# Side-chain replacements in a minibinder against RNA polymerase subunit sigma-24

The binder covers a largely helical surface of RNA polymerase subunit sigma-24 from Actinomycetes, where aromatic and aliphatic side chains lie among charged ones. The first two helices of the 81-residue minibinder mainly face the N-terminal part of the target sequence, and a loop leads to a third helix that lies against the C-terminal part.

Target sequence: MTDVAELYARHRLPLTRLAVAMLGDLASAEDAVQEVFVKLWSRAELLEKVASPSAYLRTAVVNRARSVQRRRKTEREYRALFVPDVEPAEATAMVPLEYREVAVAVRELPMRQREVLALRYWADLSEADIAQTLGITRGTVKSAASRGMRTLTERLKN

Starting binder sequence: MKLTEEELKALAARLVRQIQAELRSPDGDEEKLQELKAELKKVNRELFLIEFKSQKPQPIDGKIYKAVMRRINGEDDDDDD

Folding the sequences together gives this model.
């Protein structure tokens, strides 16, 4: 039986990376992951009911990130893509130069495509597992992955 | 005075347990809870930066970048479909 601190230590980094891939900034990603864990810590019975804590946590982080993205569009924060750069030098230093253009392109993908690519390449999930995590069909996963990769490929060629 | 990675991990574990205790206490103090959450966020930020800089698990952008470059170079036409 894994305690809450051990579960957090094991999952905090991979989940933060997933959230950064989906949300595009570290501050929002940290908030999303913390909120997911706070909910889990307040409801200890959730730990006893889940067969796979990692699958539960990934789904929760994905759902939270979707909620954040919807809120951004509703509040018109979407146009202010330049979040006040409280840490512009640090963010730049964290992303190797050769990866920077793809990171920007991933952030600009439609939400479904971004989610599918993050789960595919970060979590190494199969199409079936991605479908289960996102609550969509495997055909939709395949189509979204294909379109996302095509967009990224065209972006990096140019 | 900066904490080492191991000291930061130990601090994070203590903060997690304190936050859980505060969340489950009938006498929970919302102001204390917010302070603990803010401190944990700072510790997590430091841990993230350390691990990101030090050569531990490939960044998600690196994995996607390599997959894109394979497609551009024609090396992986049938594996990522």
């Amino acid at each position: 039986m894994t305690d809450v601190a051990e579960l957090y230590a094991r999952h905090r980094l991979p989940l933060t990376r997933l959230a950064v891939a989906m949300l595009g900034d570290l501050a929002s990603a940290e908030d999303a992951v913390q909120e997911v864990f706070v909910k889990l810590w307040s409801r200890a019975e959730l730990l006893e009911k889940v067969a796979s804590p990692s699958a539960y946590l990934r789904t929760a982080v994905v759902n939270r990130a979707r909620s954040v993205q919807r809120r951004r569009k509703t509040e018109r924060e979407y146009r202010a893509l330049f979040v006040p750069d409280v840490e512009p030098a640090e963010a730049t230093a964290m992303v190797p130069l050769e990866y920077r253009e793809v990171a920007v392109a991933v952030r600009e993908l439609p939400m479904r495509q971004r989610e599918v690519l993050a789960l595919r390449y970060w979590a190494d999930l199969s199409e079936a597992d991605i479908a289960q995590t996102l609550g969509i069909t495997r055909g939709t996963v395949k189509s979204a992955a294909s379109r996302g990769m095509r967009t990224l490929t065209e972006r990096l060629k140019n | 005075m900066k904490l080492t990675e191991e000291e930061l991990k130990a601090l994070a574990a203590r903060l997690v347990r304190q936050i859980q205790a505060e969340l489950r206490s009938p006498d929970g103090d919302e102001e204390k809870l917010q302070e603990l959450k803010a401190e944990l966020k700072k510790v997590n930020r430091e841990l993230f930066l350390i691990e990101f800089k030090s050569q531990k698990p490939q960044p998600i952008d690196g994995k996607i970048y390599k997959a894109v470059m394979r497609r551009i170079n024609g090396e992986d036409d049938d594996d990522d479909d």

All structures and binding effects described here are computed predictions, not measurements. Each design is built on and compared with the current lead, which is initially the starting binder.

## 1. Gln20 to Lys, Arg24 to Lys and Ile64 to Val

In terms of predicted binding, this variant is impaired. In binder helix 1, Lys20 keeps the glutamine's contact with target Val4 but loses Trp41, and position 24 stays peripheral. In helix 3, the shorter Val64 exchanges target Val106 for Trp122. Binder Arg17 also loses its salt bridge to target Asp3, so several losses may contribute.

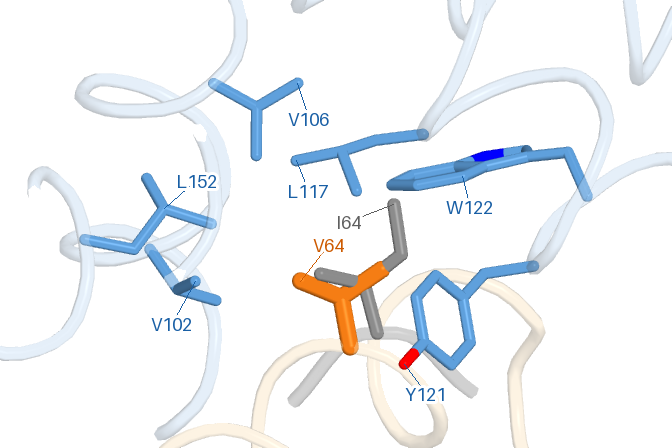
Ile64 to Val, with the old side chain in gray, the new one in orange and target residues, including Val102, Val106, Tyr121 and Trp122, in blue. Only one of the repeated predictions is pictured each time, with dashes for its possible hydrogen bonds; a bond that most other predictions lack is treated as absent in the text.

## 2. Arg45 to Lys, Tyr65 to Phe and Arg71 to Met

With these replacements in place, the binder is predicted to roughly match the current lead. Lys45 trades a salt bridge to target Glu30 for a backbone hydrogen bond. Phe65 keeps target Tyr99 and Val102 but loses Leu156, while Met71 meets target Met149 as the arginine did. The new side chains probably preserve enough of the old chemistry, but they are not carried forward.

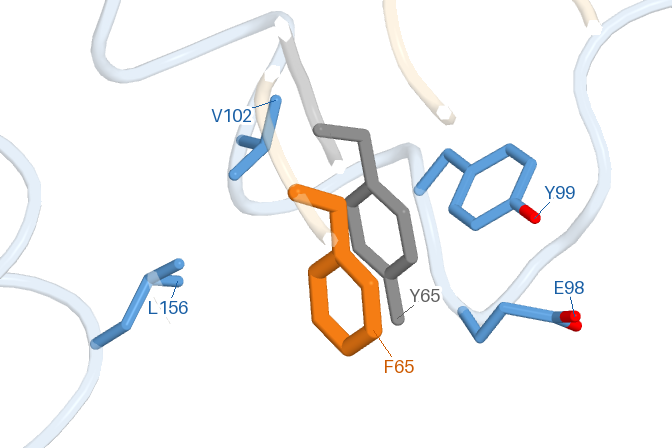
Tyr65 to Phe beside target Glu98, Tyr99, Val102 and Leu156.

## 3. Pro57 to Tyr and Val68 to Ile

This variant is expected to bind the target more tightly than the current lead. Pro57 in the binder loop has no stable partner, whereas Tyr57 rests against target Arg17. In helix 3, Ile68 retains target Leu152, Thr153 and Leu156 and exchanges Met149 for Val102. The aromatic ring beside arginine, the larger aliphatic group in a hydrophobic patch, or both may help. This design becomes the current lead.

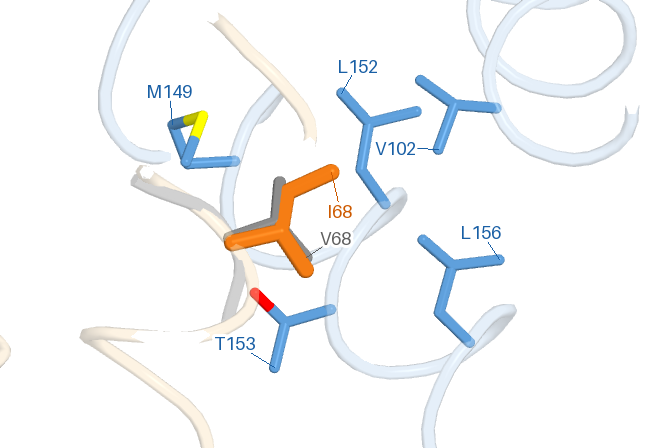
Val68 to Ile among target Val102, Met149, Leu152, Thr153 and Leu156.

## 4. Glu51 to Arg and Ile72 to Phe

Grafting this pair onto the current lead loosens its modelled grip on the target. In helix 2, Arg51 still touches target Leu13 but forfeits the glutamate's salt bridge to target Arg12. Phe72 meets the same target residues as the isoleucine: Thr153, Leu156 and Lys157. The charge reversal is the more visible explanation, although a poorly fitting ring cannot be excluded.

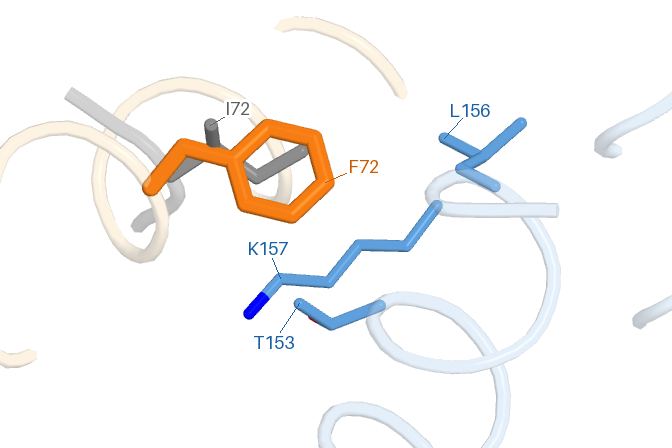
Ile72 to Phe beside target Thr153, Leu156 and Lys157.

## 5. Leu49 to Met and Tyr65 to Arg

Predicted binding is essentially unchanged in this variant. Met49 reaches target Val86 and Met94, where the leucine has no lasting contact. Arg65 gives up the tyrosine's contacts with target Glu98, Tyr99, Val102 and Leu156 for a salt bridge to Glu101. Gains and losses may cancel, and neither replacement is kept.

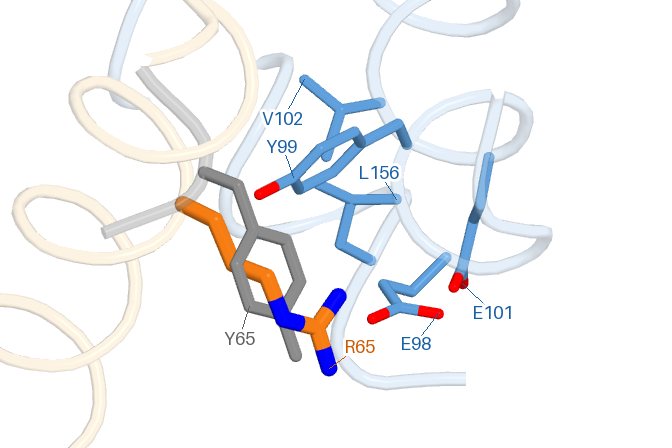
Tyr65 to Arg beside target Tyr99, Glu101 and Val102.

## 6. Arg24 to Met, Asn44 to Val and Ala67 to Asn

With these replacements in place, the binder is predicted to outbind the current lead. Met24 lies against target Ser42, giving up a hydrogen bond to that residue's backbone and a salt bridge to target Glu45. Val44 loses a hydrogen bond to target Tyr8 but stays against Tyr8 and Arg12, where a nonpolar group may suit the ring and the arginine's aliphatic stem. Asn67 remains beside target Tyr121.

The binder also shifts, so that its Pro59 gains a backbone hydrogen bond to target Trp122 and its Ile60 reaches target Tyr99. Better seating of the loop may explain the gain, though no single replacement can be credited. All three are carried forward in the current lead.

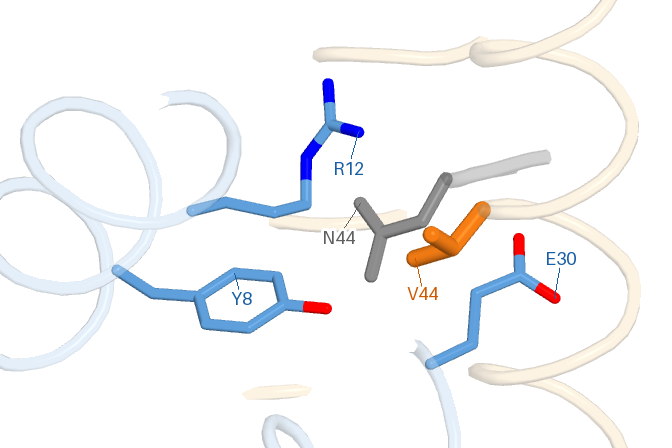
Asn44 to Val beside target Tyr8, Arg12 and Glu30.

## 7. Glu51 to Asp, Gln58 to Arg and Asp61 to Tyr

This variant is expected to bind far less tightly than the current lead. The shorter Asp51 pairs with target Arg17 instead of Arg12. The loop loses its backbone hydrogen bond from position 58 and its salt bridge from position 61, both to target Arg17. Tyr61 finds target Val95, Tyr99, Ala103 and Trp122 as the binder moves, but this apparently cannot offset the disrupted polar network.

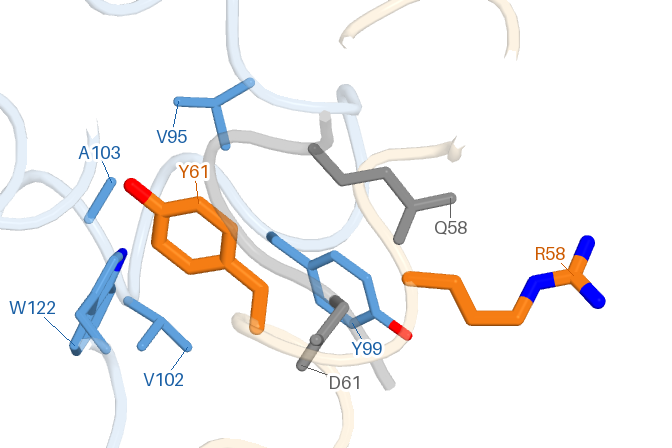
Asp61 to Tyr and Gln58 to Arg near target Val95, Tyr99 and Trp122, with the old binder overlaid on the new pose.

## 8. Glu51 to Asp, Ile60 to Leu and Ile64 to Leu

Adding these replacements to the current lead loosens its predicted grip. Asp51 keeps the salt bridge to target Arg12, and Leu64 adds target Val102, Met149 and Leu152 to its neighbours. Leu60, however, leaves the patch formed by target Tyr99, Val102, Ala103 and Trp122 and touches only Val95. That patch may prefer the β-branched shape of isoleucine.

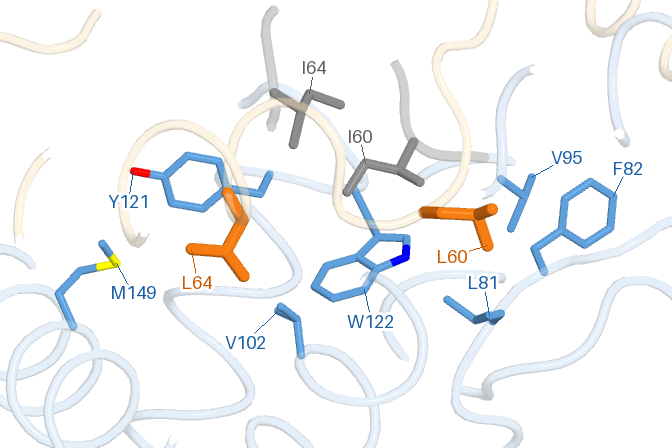
Ile60 to Leu and Ile64 to Leu near target Val95, Val102, Tyr121 and Trp122.

## 9. Phe52 to Ala and Ile60 to Leu

Computed binding is impaired in this variant. Removing the ring at position 52 of helix 2 ends its contact with target Ala91. Leu60 again leaves the hydrophobic patch, now for target Arg17, and the repositioned binder loses the hydrogen bond from its Pro59 backbone to target Trp122. Either loss of nonpolar contact could be responsible.

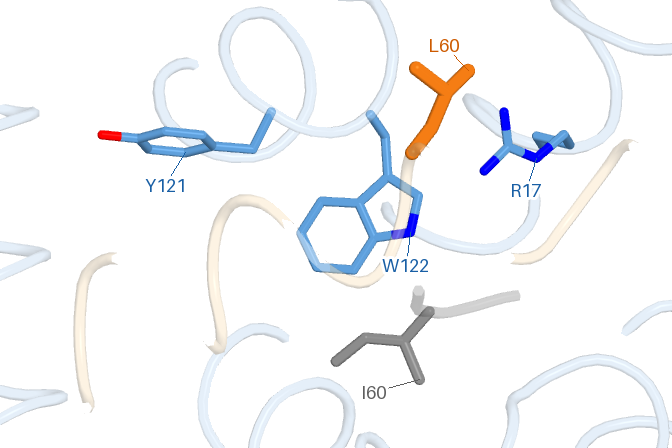
Ile60 to Leu near target Arg17, Tyr121 and Trp122, with the old binder overlaid on the new pose.

## 10. Asp61 to Tyr and Ile72 to Gln

With this pair in place, the binder is predicted to underperform the current lead by a wide margin. Tyr61 exchanges the salt bridge to target Arg17 for contacts with Tyr99, Ala103 and Trp122, and the pose changes. In helix 3, Gln72 keeps target Thr153 but loses Met149, Leu152 and Lys157. A polar amide probably suits this largely hydrophobic surface poorly, compounding the lost charge pair.

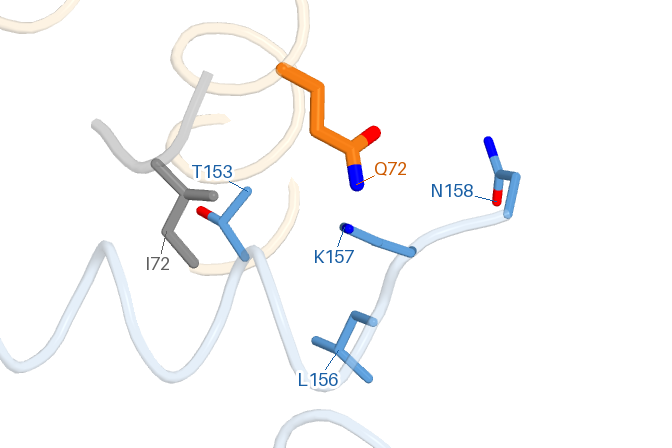
Ile72 to Gln near target Thr153, Leu156 and Lys157, with the old binder overlaid on the new pose.

## 11. Gln20 to Leu, Leu40 to Gln and Asp61 to Val

This variant is expected to bind much less tightly than the current lead. It cannot be placed reliably on the target, so its contacts are unknown. In the current lead, binder Gln20 and Leu40 both touch target Trp41, Gln20 also hydrogen bonds to its backbone, and Asp61 pairs with target Arg17. Disturbing both sites together may leave too little to position the binder.

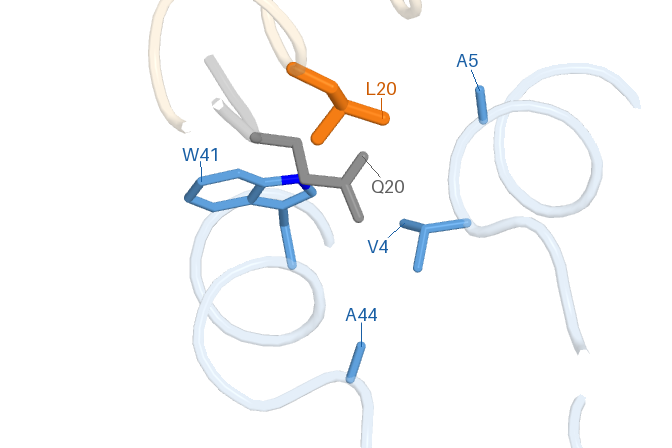
Gln20 to Leu with target Val4, Ala5, Trp41 and Ala44.

## 12. Ile60 to Leu and Asp77 to Pro

Grafting this pair onto the current lead weakens its modelled hold on the target. Leu60 keeps target Tyr99 and Trp122 but no longer reaches Val102 or Ala103. Position 77, in the binder's tail, has no persistent contact before or after. The result therefore points toward the fit at position 60, although an indirect effect of the proline remains possible.

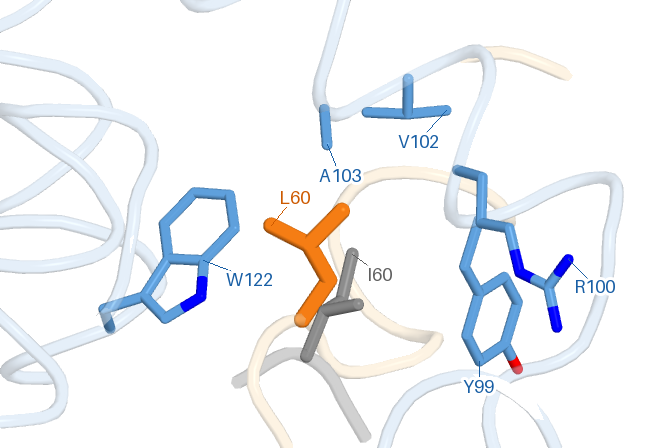
Ile60 to Leu beside target Tyr99, Val102, Ala103 and Trp122.

## 13. Leu40 to Ser, Gly62 to Asn and Asp80 to Glu

Predicted binding is severely impaired in this variant. In helix 2, the small, polar Ser40 loses target Trp41 and only grazes Tyr8 and Gln34. Asn62 gains a hydrogen bond to target Tyr99, while tail position 80 stays marginal, brushing target Arg120 instead of Glu127. The binder moves and loses loop contacts, plausibly because its hydrophobic support at target Trp41 is reduced.

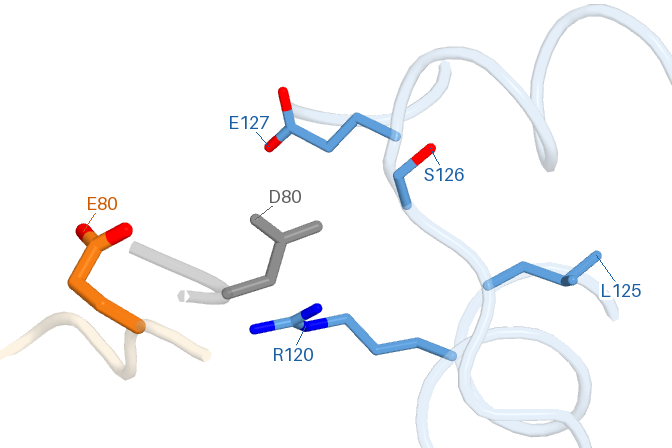
Asp80 to Glu near target Arg120 and Glu127.

## 14. Lys37 to Tyr, Phe48 to Tyr and Gly62 to Ile

With these replacements in place, the binder is predicted to fall short of the current lead. In helix 2, Tyr37 keeps target Val38 but loses the salt bridge to Glu35 and the backbone hydrogen bond to Gln34. Tyr48 retains target Leu13, Thr16 and Leu26 but not Glu30, and Ile62 gains firmer contact with target Tyr99. The lost polar links, or a hydroxyl introduced among leucines, may outweigh that gain.

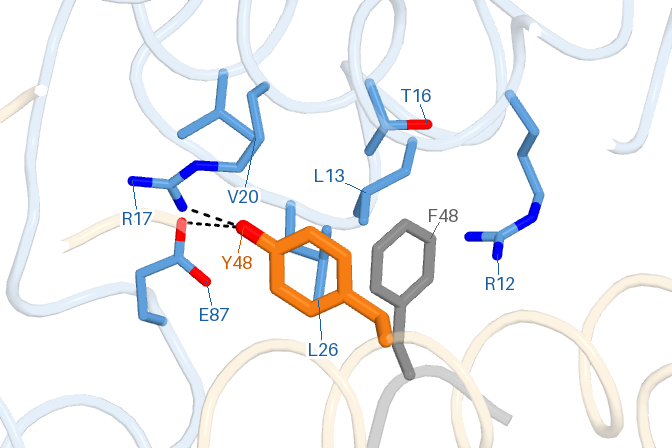
Phe48 to Tyr among target Leu13, Thr16, Arg17 and Leu26.

## 15. Lys56 to Glu and Asp61 to Tyr

This variant is expected to bind less tightly than the current lead. Loop position 56 has no stable partner with either charge. Tyr61 lies against target Val95, Val102, Ala103 and Val106 at the cost of the salt bridge to Arg17. As in the other Tyr61 designs, the binder shifts and its Pro59 loses the hydrogen bond to target Trp122, suggesting that the ring unseats the loop.

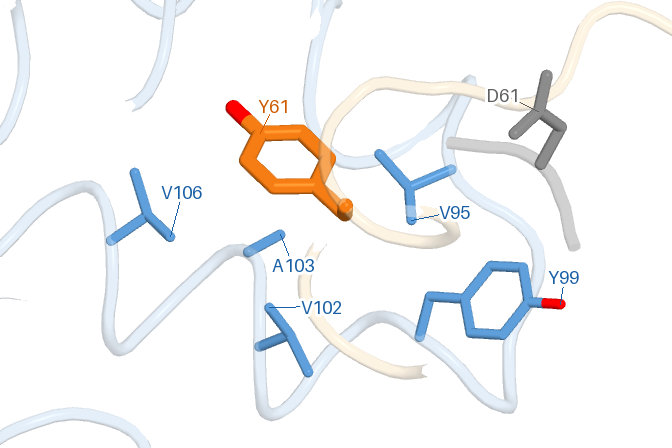
Asp61 to Tyr near target Val95, Val102, Ala103 and Val106, with the old binder overlaid on the new pose.

## 16. Glu51 to Asp and Gln58 to Arg

Introducing this pair into the current lead greatly loosens its predicted grip. Asp51 keeps the salt bridge to target Arg12 but loses Leu13, and Arg58 preserves the backbone hydrogen bond to target Arg17. These small contact changes do not explain so large a drop. Comparison with design 7 shows that the pair is damaging even without Tyr61.

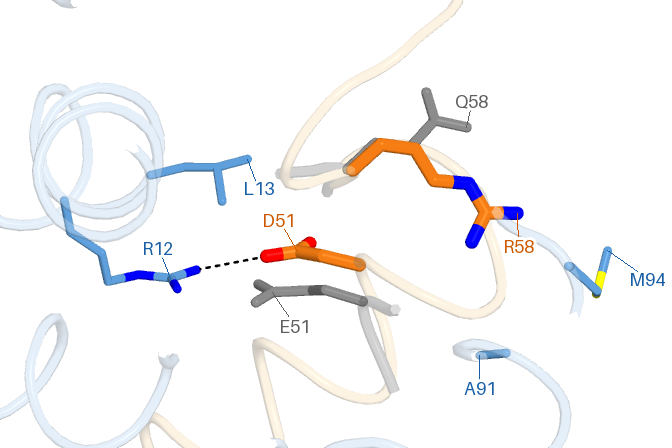
Glu51 to Asp and Gln58 to Arg with target Arg12, Leu13, Ala91 and Met94.

## 17. Gly62 to Ile and Asn67 to Trp

Modelled binding is impaired in this variant. Both larger side chains add contact from helix 3: Ile62 settles against target Tyr99, and Trp67 reaches target Met149 as well as Tyr121. Elsewhere, binder Gln20 and Gln58 lose their hydrogen bonds to target Trp41 and Arg17, respectively. The added bulk may disturb the fit of distant parts of the interface.

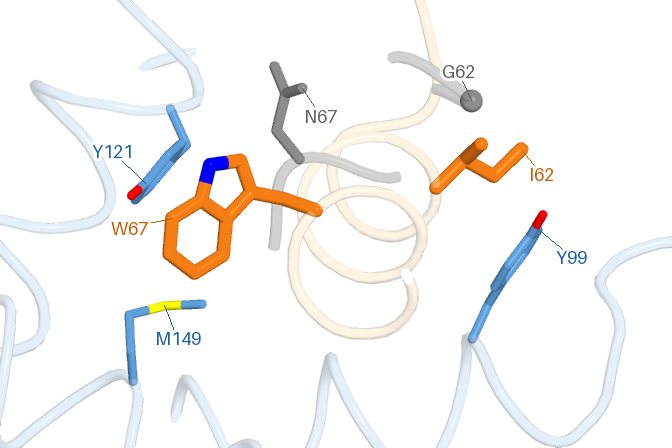
Asn67 to Trp and Gly62 to Ile beside target Tyr99, Tyr121 and Met149.

## 18. Ala13 to Arg and Leu49 to Phe

With this pair in place, the binder is predicted to fall far below the current lead. Neither original residue is prominent at the interface: Ala13 in helix 1 only brushes target Ala5, and Leu49 has no lasting contact. Crowding by the larger side chains is conceivable, but no dependable binding geometry emerges, and the cause remains unresolved.

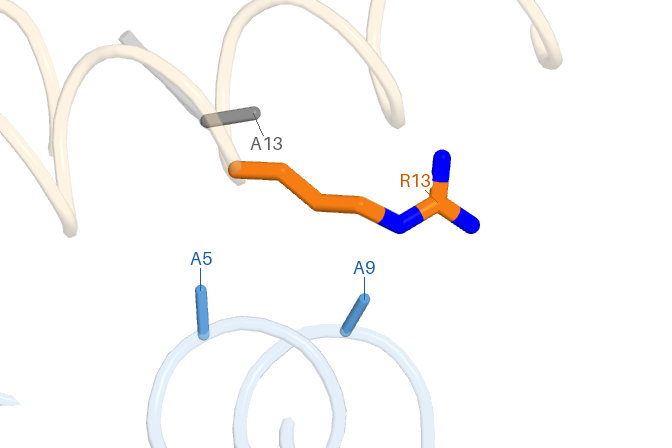
Ala13 to Arg with target Ala5 and Ala9.

## 19. Val44 to Asn, Leu49 to Ala and Ile60 to Tyr

This variant is expected to bind far more weakly than the current lead. Asn44 restores the hydrogen bond to target Tyr8 but loses Arg12, and position 49 still has no stable partner. Tyr60 abandons the isoleucine's patch for target Val20 and Val95, while binder Phe48 loses target Leu13 and Thr16. Disruption of both hydrophobic sites probably outweighs the regained bond.

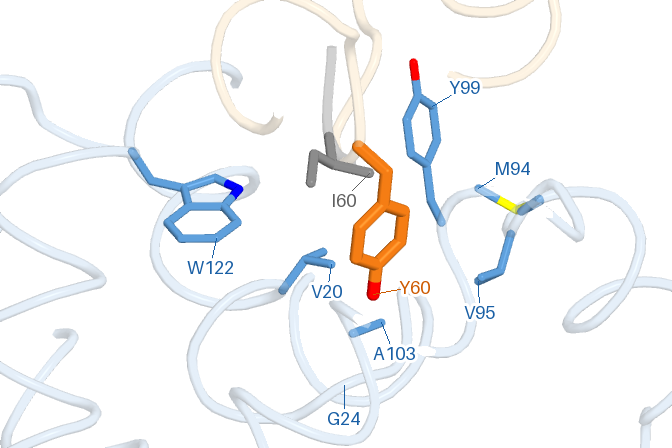
Ile60 to Tyr near target Val20, Val95, Tyr99 and Trp122.

## The resulting binder and the target's preferences

Design 6 is the best overall and is predicted to bind far better than the starting binder. It carries Pro57 to Tyr and Val68 to Ile from design 3, together with Arg24 to Met, Asn44 to Val and Ala67 to Asn.

Final binder sequence: MKLTEEELKALAARLVRQIQAELMSPDGDEEKLQELKAELKKVVRELFLIEFKSQKYQPIDGKIYKNIMRRINGEDDDDDD

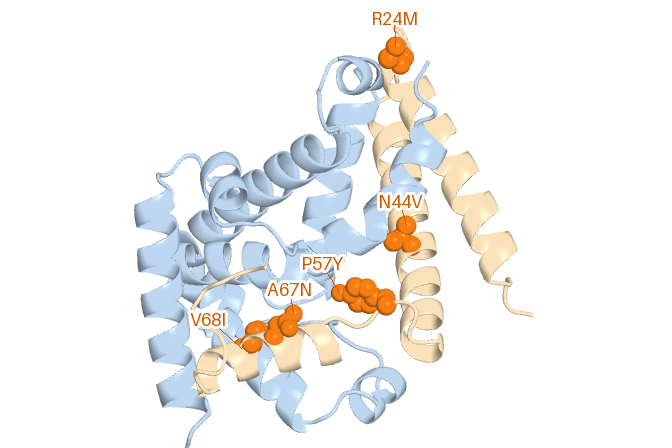
The final complex, with the target in pale blue, the binder in pale orange and side chains that differ from the start as orange spheres.

In helices 1 and 2, the predictions favor surrounding target Trp41 with the binder's aliphatic Val16, Ile19, Leu23 and Leu40 and its hydrogen-bonding Gln20. Binder Val44 supplies a small nonpolar group at target Tyr8, and Phe48 a ring at target Leu13 and Leu26. Complementary charges border these sites, with binder Lys37, Lys41, Arg45 and Glu51 pairing with target Glu35, Asp31, Glu30 and Arg12, respectively.

In the loop, the favored arrangement gathers aromatic Tyr57, the Gln58 backbone and acidic Asp61 around target Arg17, and seats Ile60 against target Tyr99, Val102, Ala103 and Trp122. Helix 3 presents Ile64, Ile68 and Ile72 to the hydrophobic surface that includes target Tyr121, Met149 and Leu152. Binder positions 45, 65 and 71 appear to tolerate some variation.

Because every design combines replacements, preferences at single positions remain inferences. On that basis, the predictions favor avoiding leucine or tyrosine at binder position 60, loss of the acid at 61, a shortened or reversed charge at 51, polar residues at 40 and added bulk at 62. New contacts at these positions do not appear to repay the loss of those that seat the loop and helices.